# A nanobody against a Rheinheimera RidA family protein

The surface this nanobody covers on its target, a RidA family protein from Rheinheimera, is made of two helical stretches, a short piece of strand and the neighboring loops. It mixes charged and polar side chains with exposed aromatic rings. All structures and outcomes here are computed, with binding judged from modelled interfaces rather than measured.

Target sequence: MRFVMSYLKPLLLGLSLLSLTALAHSAAQNIPTLDGQVYIQSERAKQAYDQWHFAPARSSGDLVFFSGVIAAAPAEGADTELFKKNLRHAFGNLETLLKQAGLGTEHVVKINSYHLFNSPLFKGTKEQHVAAVMAVKDEFFKAPYPAWTAVGVAELFADQGLVEIEIIARKPAAKP

Starting nanobody: EVQLVESGGGLVQAGGSLRLSCVASGIIYDFYWLAWYRQPPGNERDWVATIMNKLLGYADSVKGRFTVSRDNAKNTLYLQMNSLEPEDTATYYCWDFFYDIWGQGTLVTVSS

Numbering runs sequentially along each chain and follows no antibody scheme. Mutations are always in the binder. Each variant is made from, and compared with, the reference, which is the best design up to that point.

## CDR2 and CDR3 at the first helical stretch

The variant combining L55F, F97Y and D100T is predicted to bind worse, and the starting design remains the reference. In CDR2, Phe55 lies against target Trp52 and Phe157, as leucine does. In CDR3, Tyr97 still touches target Arg44 but lacks the backbone hydrogen bond, while Thr100 gives up the aspartate's salt bridge to that arginine. Losing the charge pair is a plausible cost, but the pose also shifts and no single mutation can be blamed.

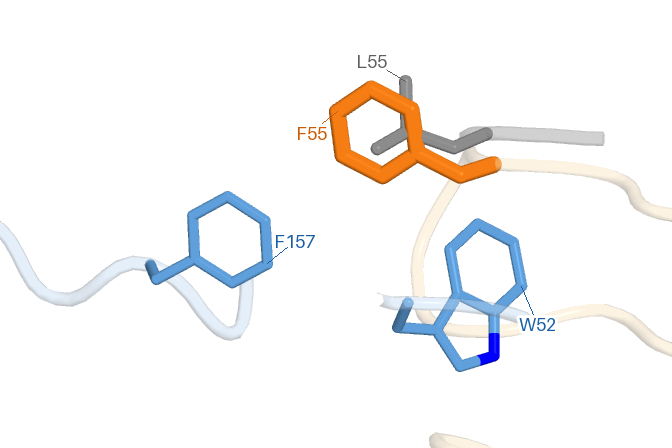
L55F near target Trp52 and Phe157, with the old side chain in gray, the new one in orange and target residues in blue. In every panel, a dashed line is a polar contact in that particular model; the text follows the consensus of the predictions, so the two can differ.

G57K, in CDR2, is predicted to be beneficial. Glycine has no stable contact with the target, whereas lysine hydrogen-bonds to the backbone of target Gln51 and rests against target Trp52. The pose adjusts, and binder Thr50 also gains a hydrogen bond to Gln51. A long chain with a polar tip probably suits a spot offering both a ring and a backbone carbonyl. This variant becomes the reference.

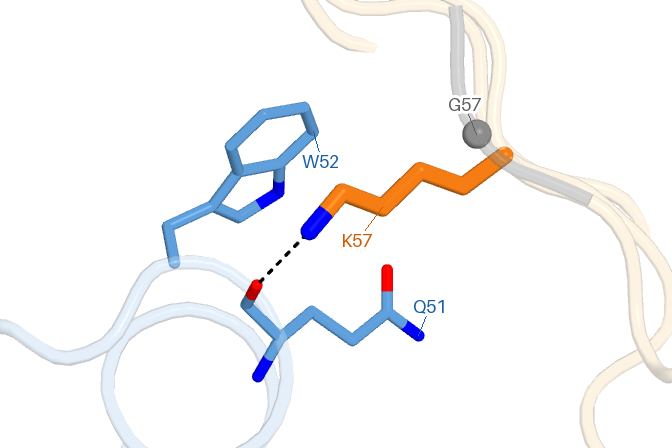
G57K with target Gln51 and Trp52.

## The CDR1 rim and the aromatics of CDR3

With I28M, predicted binding is unchanged. Isoleucine and methionine both only graze target Pro74, so this CDR1 side chain seems to contribute little. The hydrogen bond from binder Thr50 to target Gln51 disappears without evident cost.

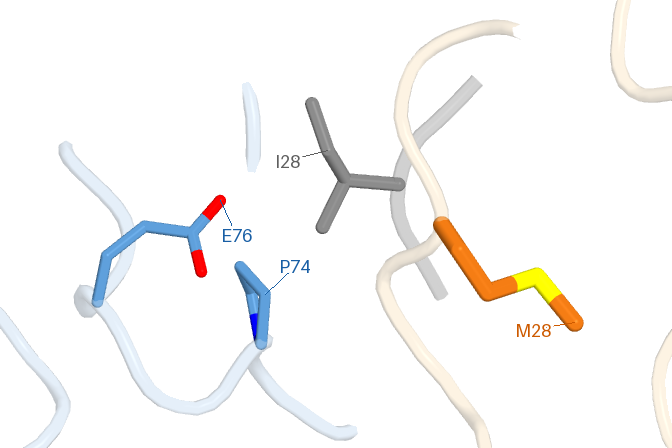
I28M with target Pro74 and Glu76.

D30L is computed to be unfavorable. In the reference, this CDR1 aspartate only brushes target Ala73 and Gln160. Leucine settles against target Ala72, but the binder moves, and its Phe98 loses a backbone hydrogen bond to target Asn93 while its Trp102 leaves target Glu43. These distant losses may outweigh the local gain.

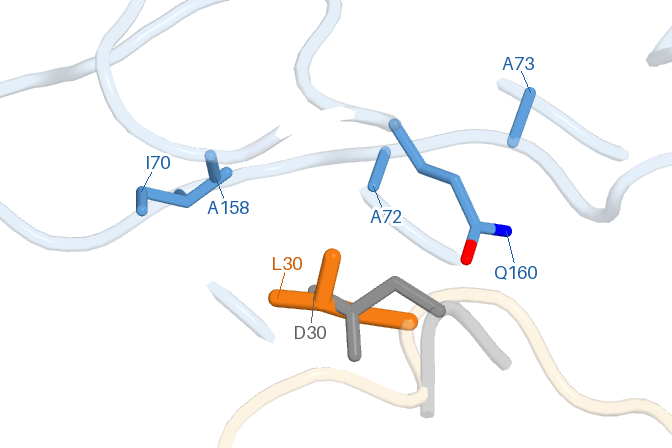
D30L among target Ile70, Ala72, Ala73, Ala158 and Gln160.

In CDR3, Y99W is predicted to be neutral. Either ring lies against target His89, and the larger one finds no additional partner. A shift in pose brings binder Asn53 against target Asp159 and breaks the bond between binder Thr50 and target Gln51.

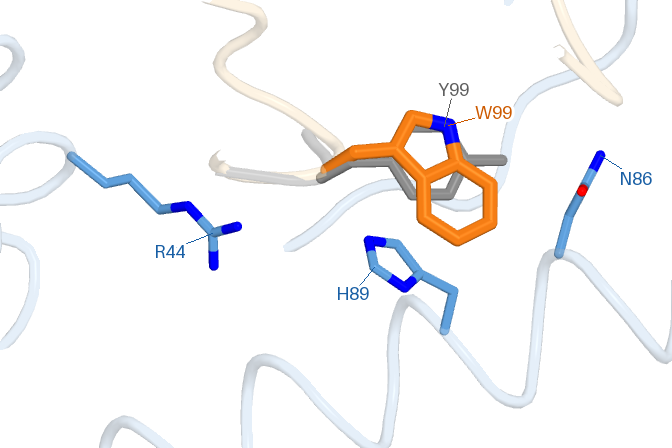
Y99W with target Arg44, Asn86 and His89.

The variant carrying F97Y alone is predicted to bind more tightly and becomes the reference. Both residues lie against target Arg44 and hydrogen-bond to it through their backbone, so the contacts do not explain the gain. The result does suggest that the tyrosine was not by itself the problem in the earlier triple variant.

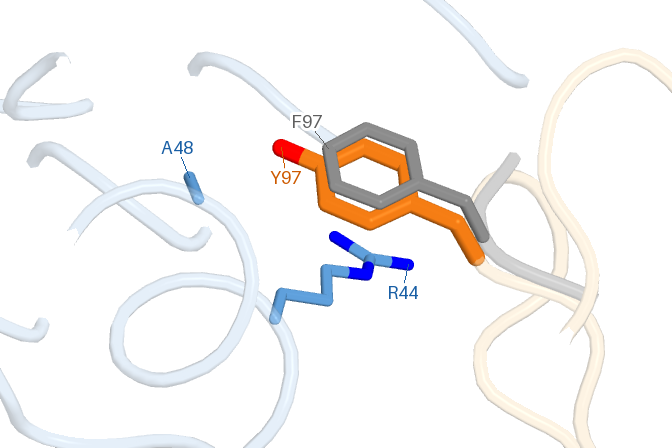
F97Y with target Arg44 and Ala48.

## The polar edges of CDR1 and CDR2

K57R leaves predicted binding unchanged, and lysine stays. Arginine reproduces the hydrogen bond to the backbone of target Gln51 and the packing against Gln51 and target Trp52. Either long, basic side chain appears to serve.

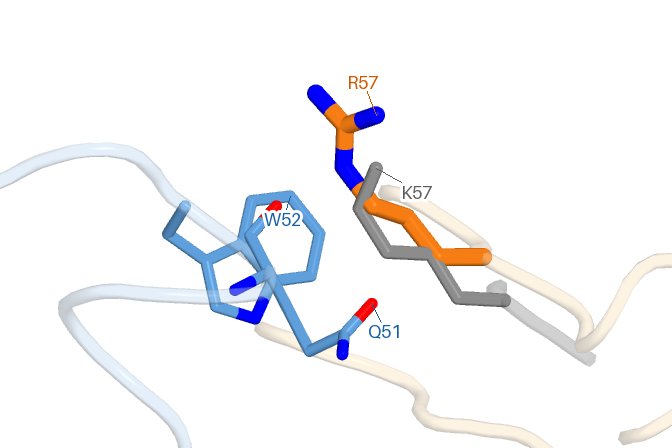
K57R with target Gln51 and Trp52.

D30T is predicted to be neutral. Aspartate touches target Gln160 in the current reference, and threonine touches target Ala72 instead. A small polar residue seems sufficient here, with or without a charge.

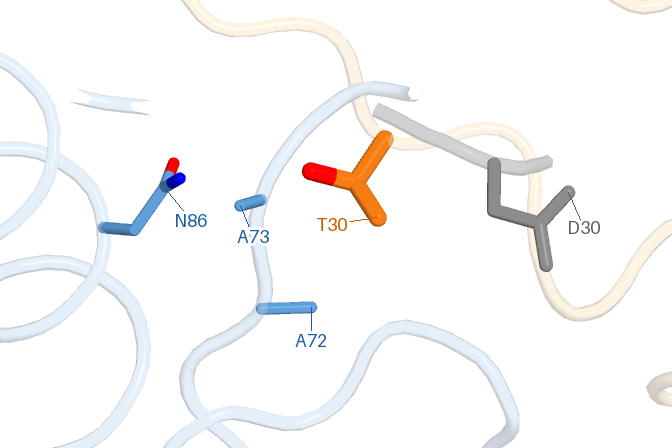
D30T with target Ala72, Ala73 and Asn86, the old binder being overlaid on the new pose.

Together, D30H, N53T and Y97F are computed to be unfavorable. His30 trades target Gln160 for Ile70 and Ala72, and Phe97 keeps the tyrosine's contacts with target Arg44. In CDR2, Asn53 hydrogen-bonds to the backbone of target Phe157 and Asp159 and to the Asp159 side chain, whereas the shorter threonine merely touches Phe157. That loss is a likely contributor, although the variant also undoes the favorable F97Y.

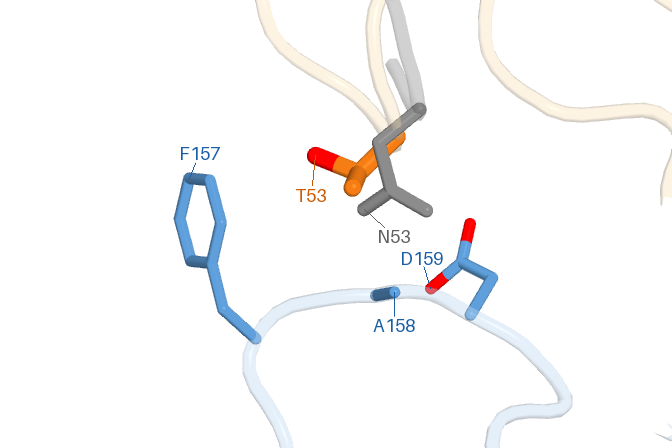
N53T with target Phe157, Ala158 and Asp159.

## Around target Arg44, Trp52 and Asp159

Predicted binding is improved by the combination of T50D, K54R and F98D. In CDR2, Asp50 hydrogen-bonds to target Trp52, where threonine bonds to target Gln47. Arg54 keeps the lysine's salt bridge to target Asp159 and also packs against that residue.

In CDR3, Asp98 gives up the phenylalanine's packing on target His89 and Ala90 but forms a salt bridge with target Arg44, and its backbone bonds to target His89 and Asn93. As the pose shifts, binder Trp33 reaches Arg44 and binder Met52 reaches target Phe54, while binder Trp95 withdraws from Arg44 and Gln47. Better pairing of charges may explain the gain, though the mutations cannot be credited separately. All three enter the reference.

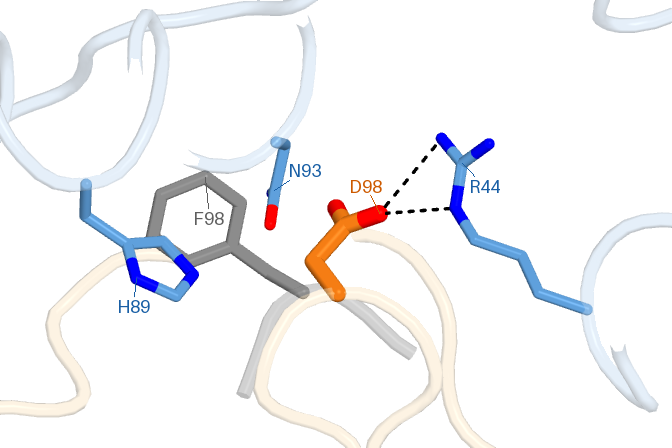
F98D with target Arg44, His89 and Asn93, shown with the old binder superimposed on the new pose.

## CDR1 at the target strand and adjacent loops

D30G is predicted to be deleterious. Aspartate now rests on target Ala72, while glycine only skims target Ala73, Pro74 and Gln160. Despite new hydrogen bonds elsewhere, the salt bridge between binder Asp98 and target Arg44 is lost. A more flexible CDR1 could be responsible, which would fit threonine being tolerated.

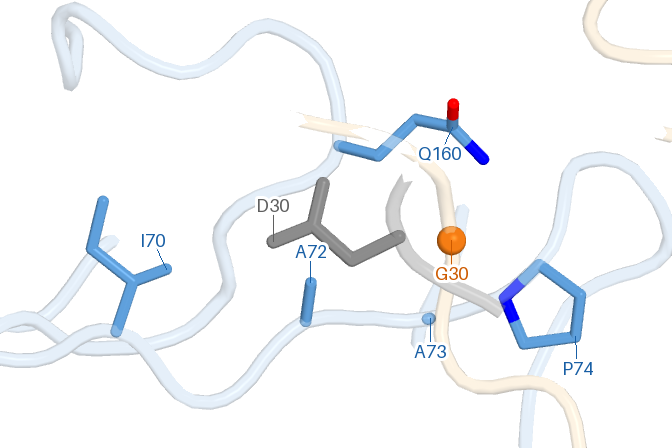
D30G among target Ile70, Ala72, Ala73, Pro74 and Gln160.

The Y32R variant is predicted to bind far more weakly. Tyrosine covers a nonpolar patch formed by target Ile70, Phe157 and Ala158. Arginine retains Ile70 and Ala158 but loses Phe157, and in the shifted pose binder Met52 parts from target Phe54. The patch probably suits a ring much better than a charge with no acidic partner.

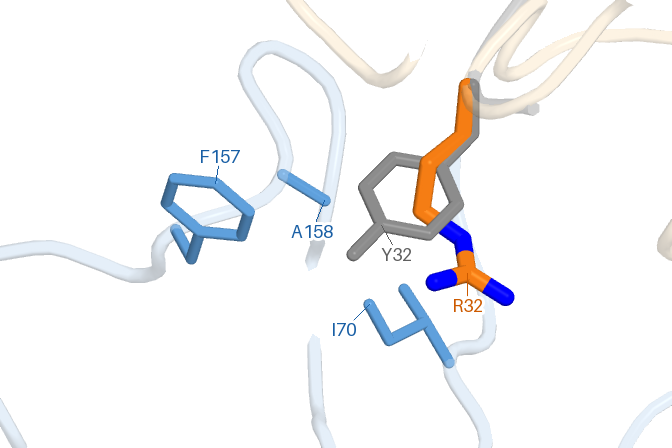
Y32R with target Ile70, Phe157 and Ala158.

## CDR2 at the Asp159 loop

With R54L, predicted binding is greatly reduced. Arginine both lies against target Asp159 and forms a salt bridge with it, whereas leucine hardly reaches it. Since lysine makes the same bridge in earlier designs, positive charge is probably what this position needs.

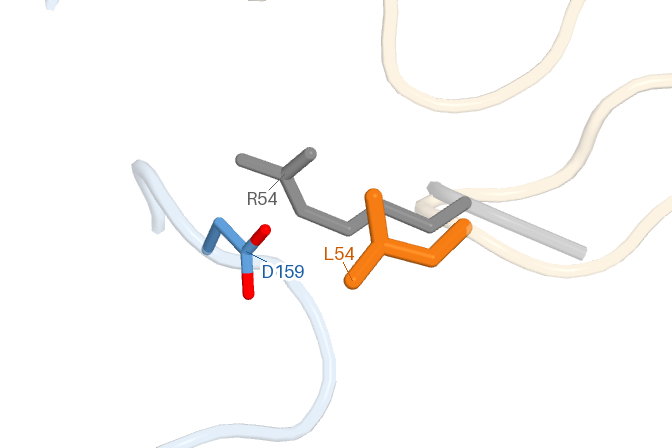
R54L with target Asp159.

N53L is computed to be strongly unfavorable. Leucine is close to asparagine in size and still touches target Phe157 and Ala158, but its side chain cannot replace the hydrogen bonds to the backbone of Phe157 and to target Asp159. The pose shifts, and binder Leu55 also comes away from Phe157. Taken with the variant containing N53T, this suggests that the amide anchors CDR2 on this loop.

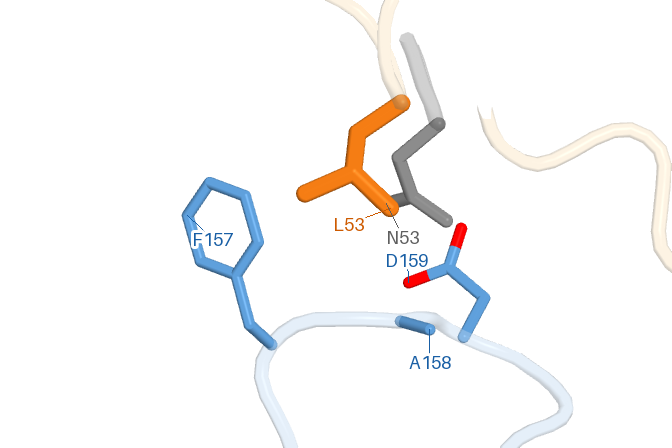
N53L with target Phe157, Ala158 and Asp159.

## Aromatic positions across the three loops

Y97W is predicted to bind worse. Tyrosine lies against target Arg44 and Gln47; tryptophan gains hydrogen bonds with Arg44 but loses Gln47. The binder repositions, pulling its Trp33 off both residues and its Met52 off target Phe54. The bulkier ring may win its local bonds at the expense of the wider fit.

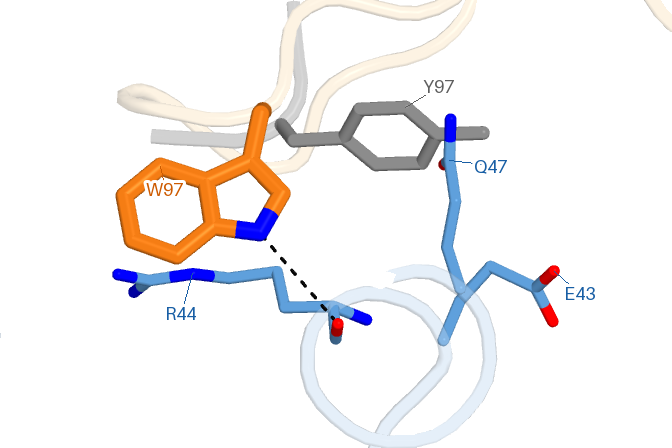
Y97W with target Glu43, Arg44 and Gln47.

The variant with Y29N, K57Y and Y97F is predicted to be deleterious. In CDR1, Asn29 touches target Ala72 and Asn86 but lacks the tyrosine's backbone hydrogen bond to target Gln160. Tyr57 keeps target Gln51 and loses target Trp52, while Phe97 loses target Gln47 and gains a backbone bond to target Arg44. The pose shifts, and binder Asp98 no longer pairs with Arg44. The cost cannot be divided among these changes.

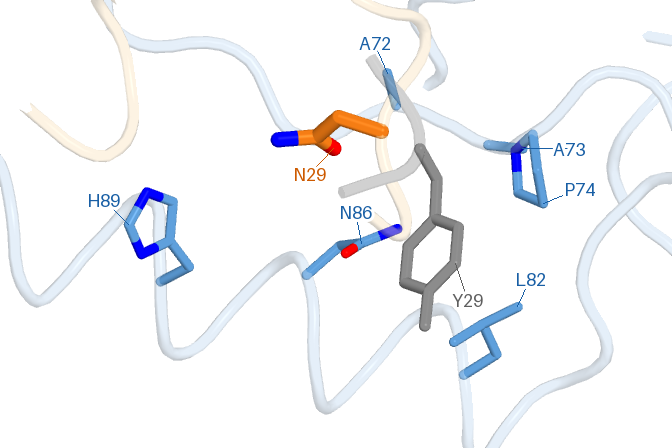
Y29N among target Ala72, Ala73, Pro74, Leu82, Asn86 and His89.

## The resulting interface

The best design overall carries T50D, K54R, G57K, F97Y and F98D. It is predicted to bind far better than the starting nanobody, and its interface is modelled with confidence.

Final nanobody: EVQLVESGGGLVQAGGSLRLSCVASGIIYDFYWLAWYRQPPGNERDWVADIMNRLLKYADSVKGRFTVSRDNAKNTLYLQMNSLEPEDTATYYCWDYDYDIWGQGTLVTVSS

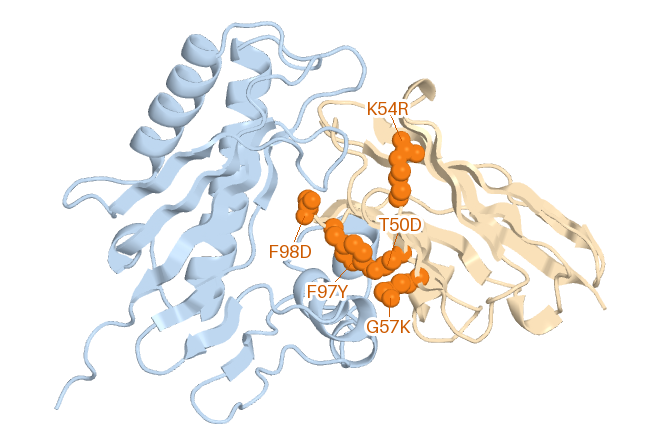
The whole final complex, with the target in pale blue, the binder in pale orange and side chains that differ from the start as orange spheres.

The predictions most clearly favor a binder that engages the target loop from Phe157 to Asp159. That means an aromatic ring at binder position 32 over the nonpolar patch, asparagine at 53 for hydrogen bonds, and a positive charge at 54 facing Asp159. Around target Gln51 and Trp52, they favor lysine or arginine at binder position 57. Binder Trp33, Met52 and Leu55 supply the nonpolar packing on Trp52, though none is varied alone.

Beside target Arg44, the models prefer tyrosine at binder position 97 to phenylalanine or tryptophan. Aspartates at binder positions 98 and 50 pair with target Arg44 and Trp52 respectively, but are supported only as part of a joint change. Binder position 30 suits a small polar residue, while 28 and 99 tolerate the conservative swaps tried.

The predictions argue against arginine at binder position 32, nonpolar replacements at 53 or 54, and leucine or glycine at 30. They also discourage adding bulk for one local contact when it displaces the rest of the interface.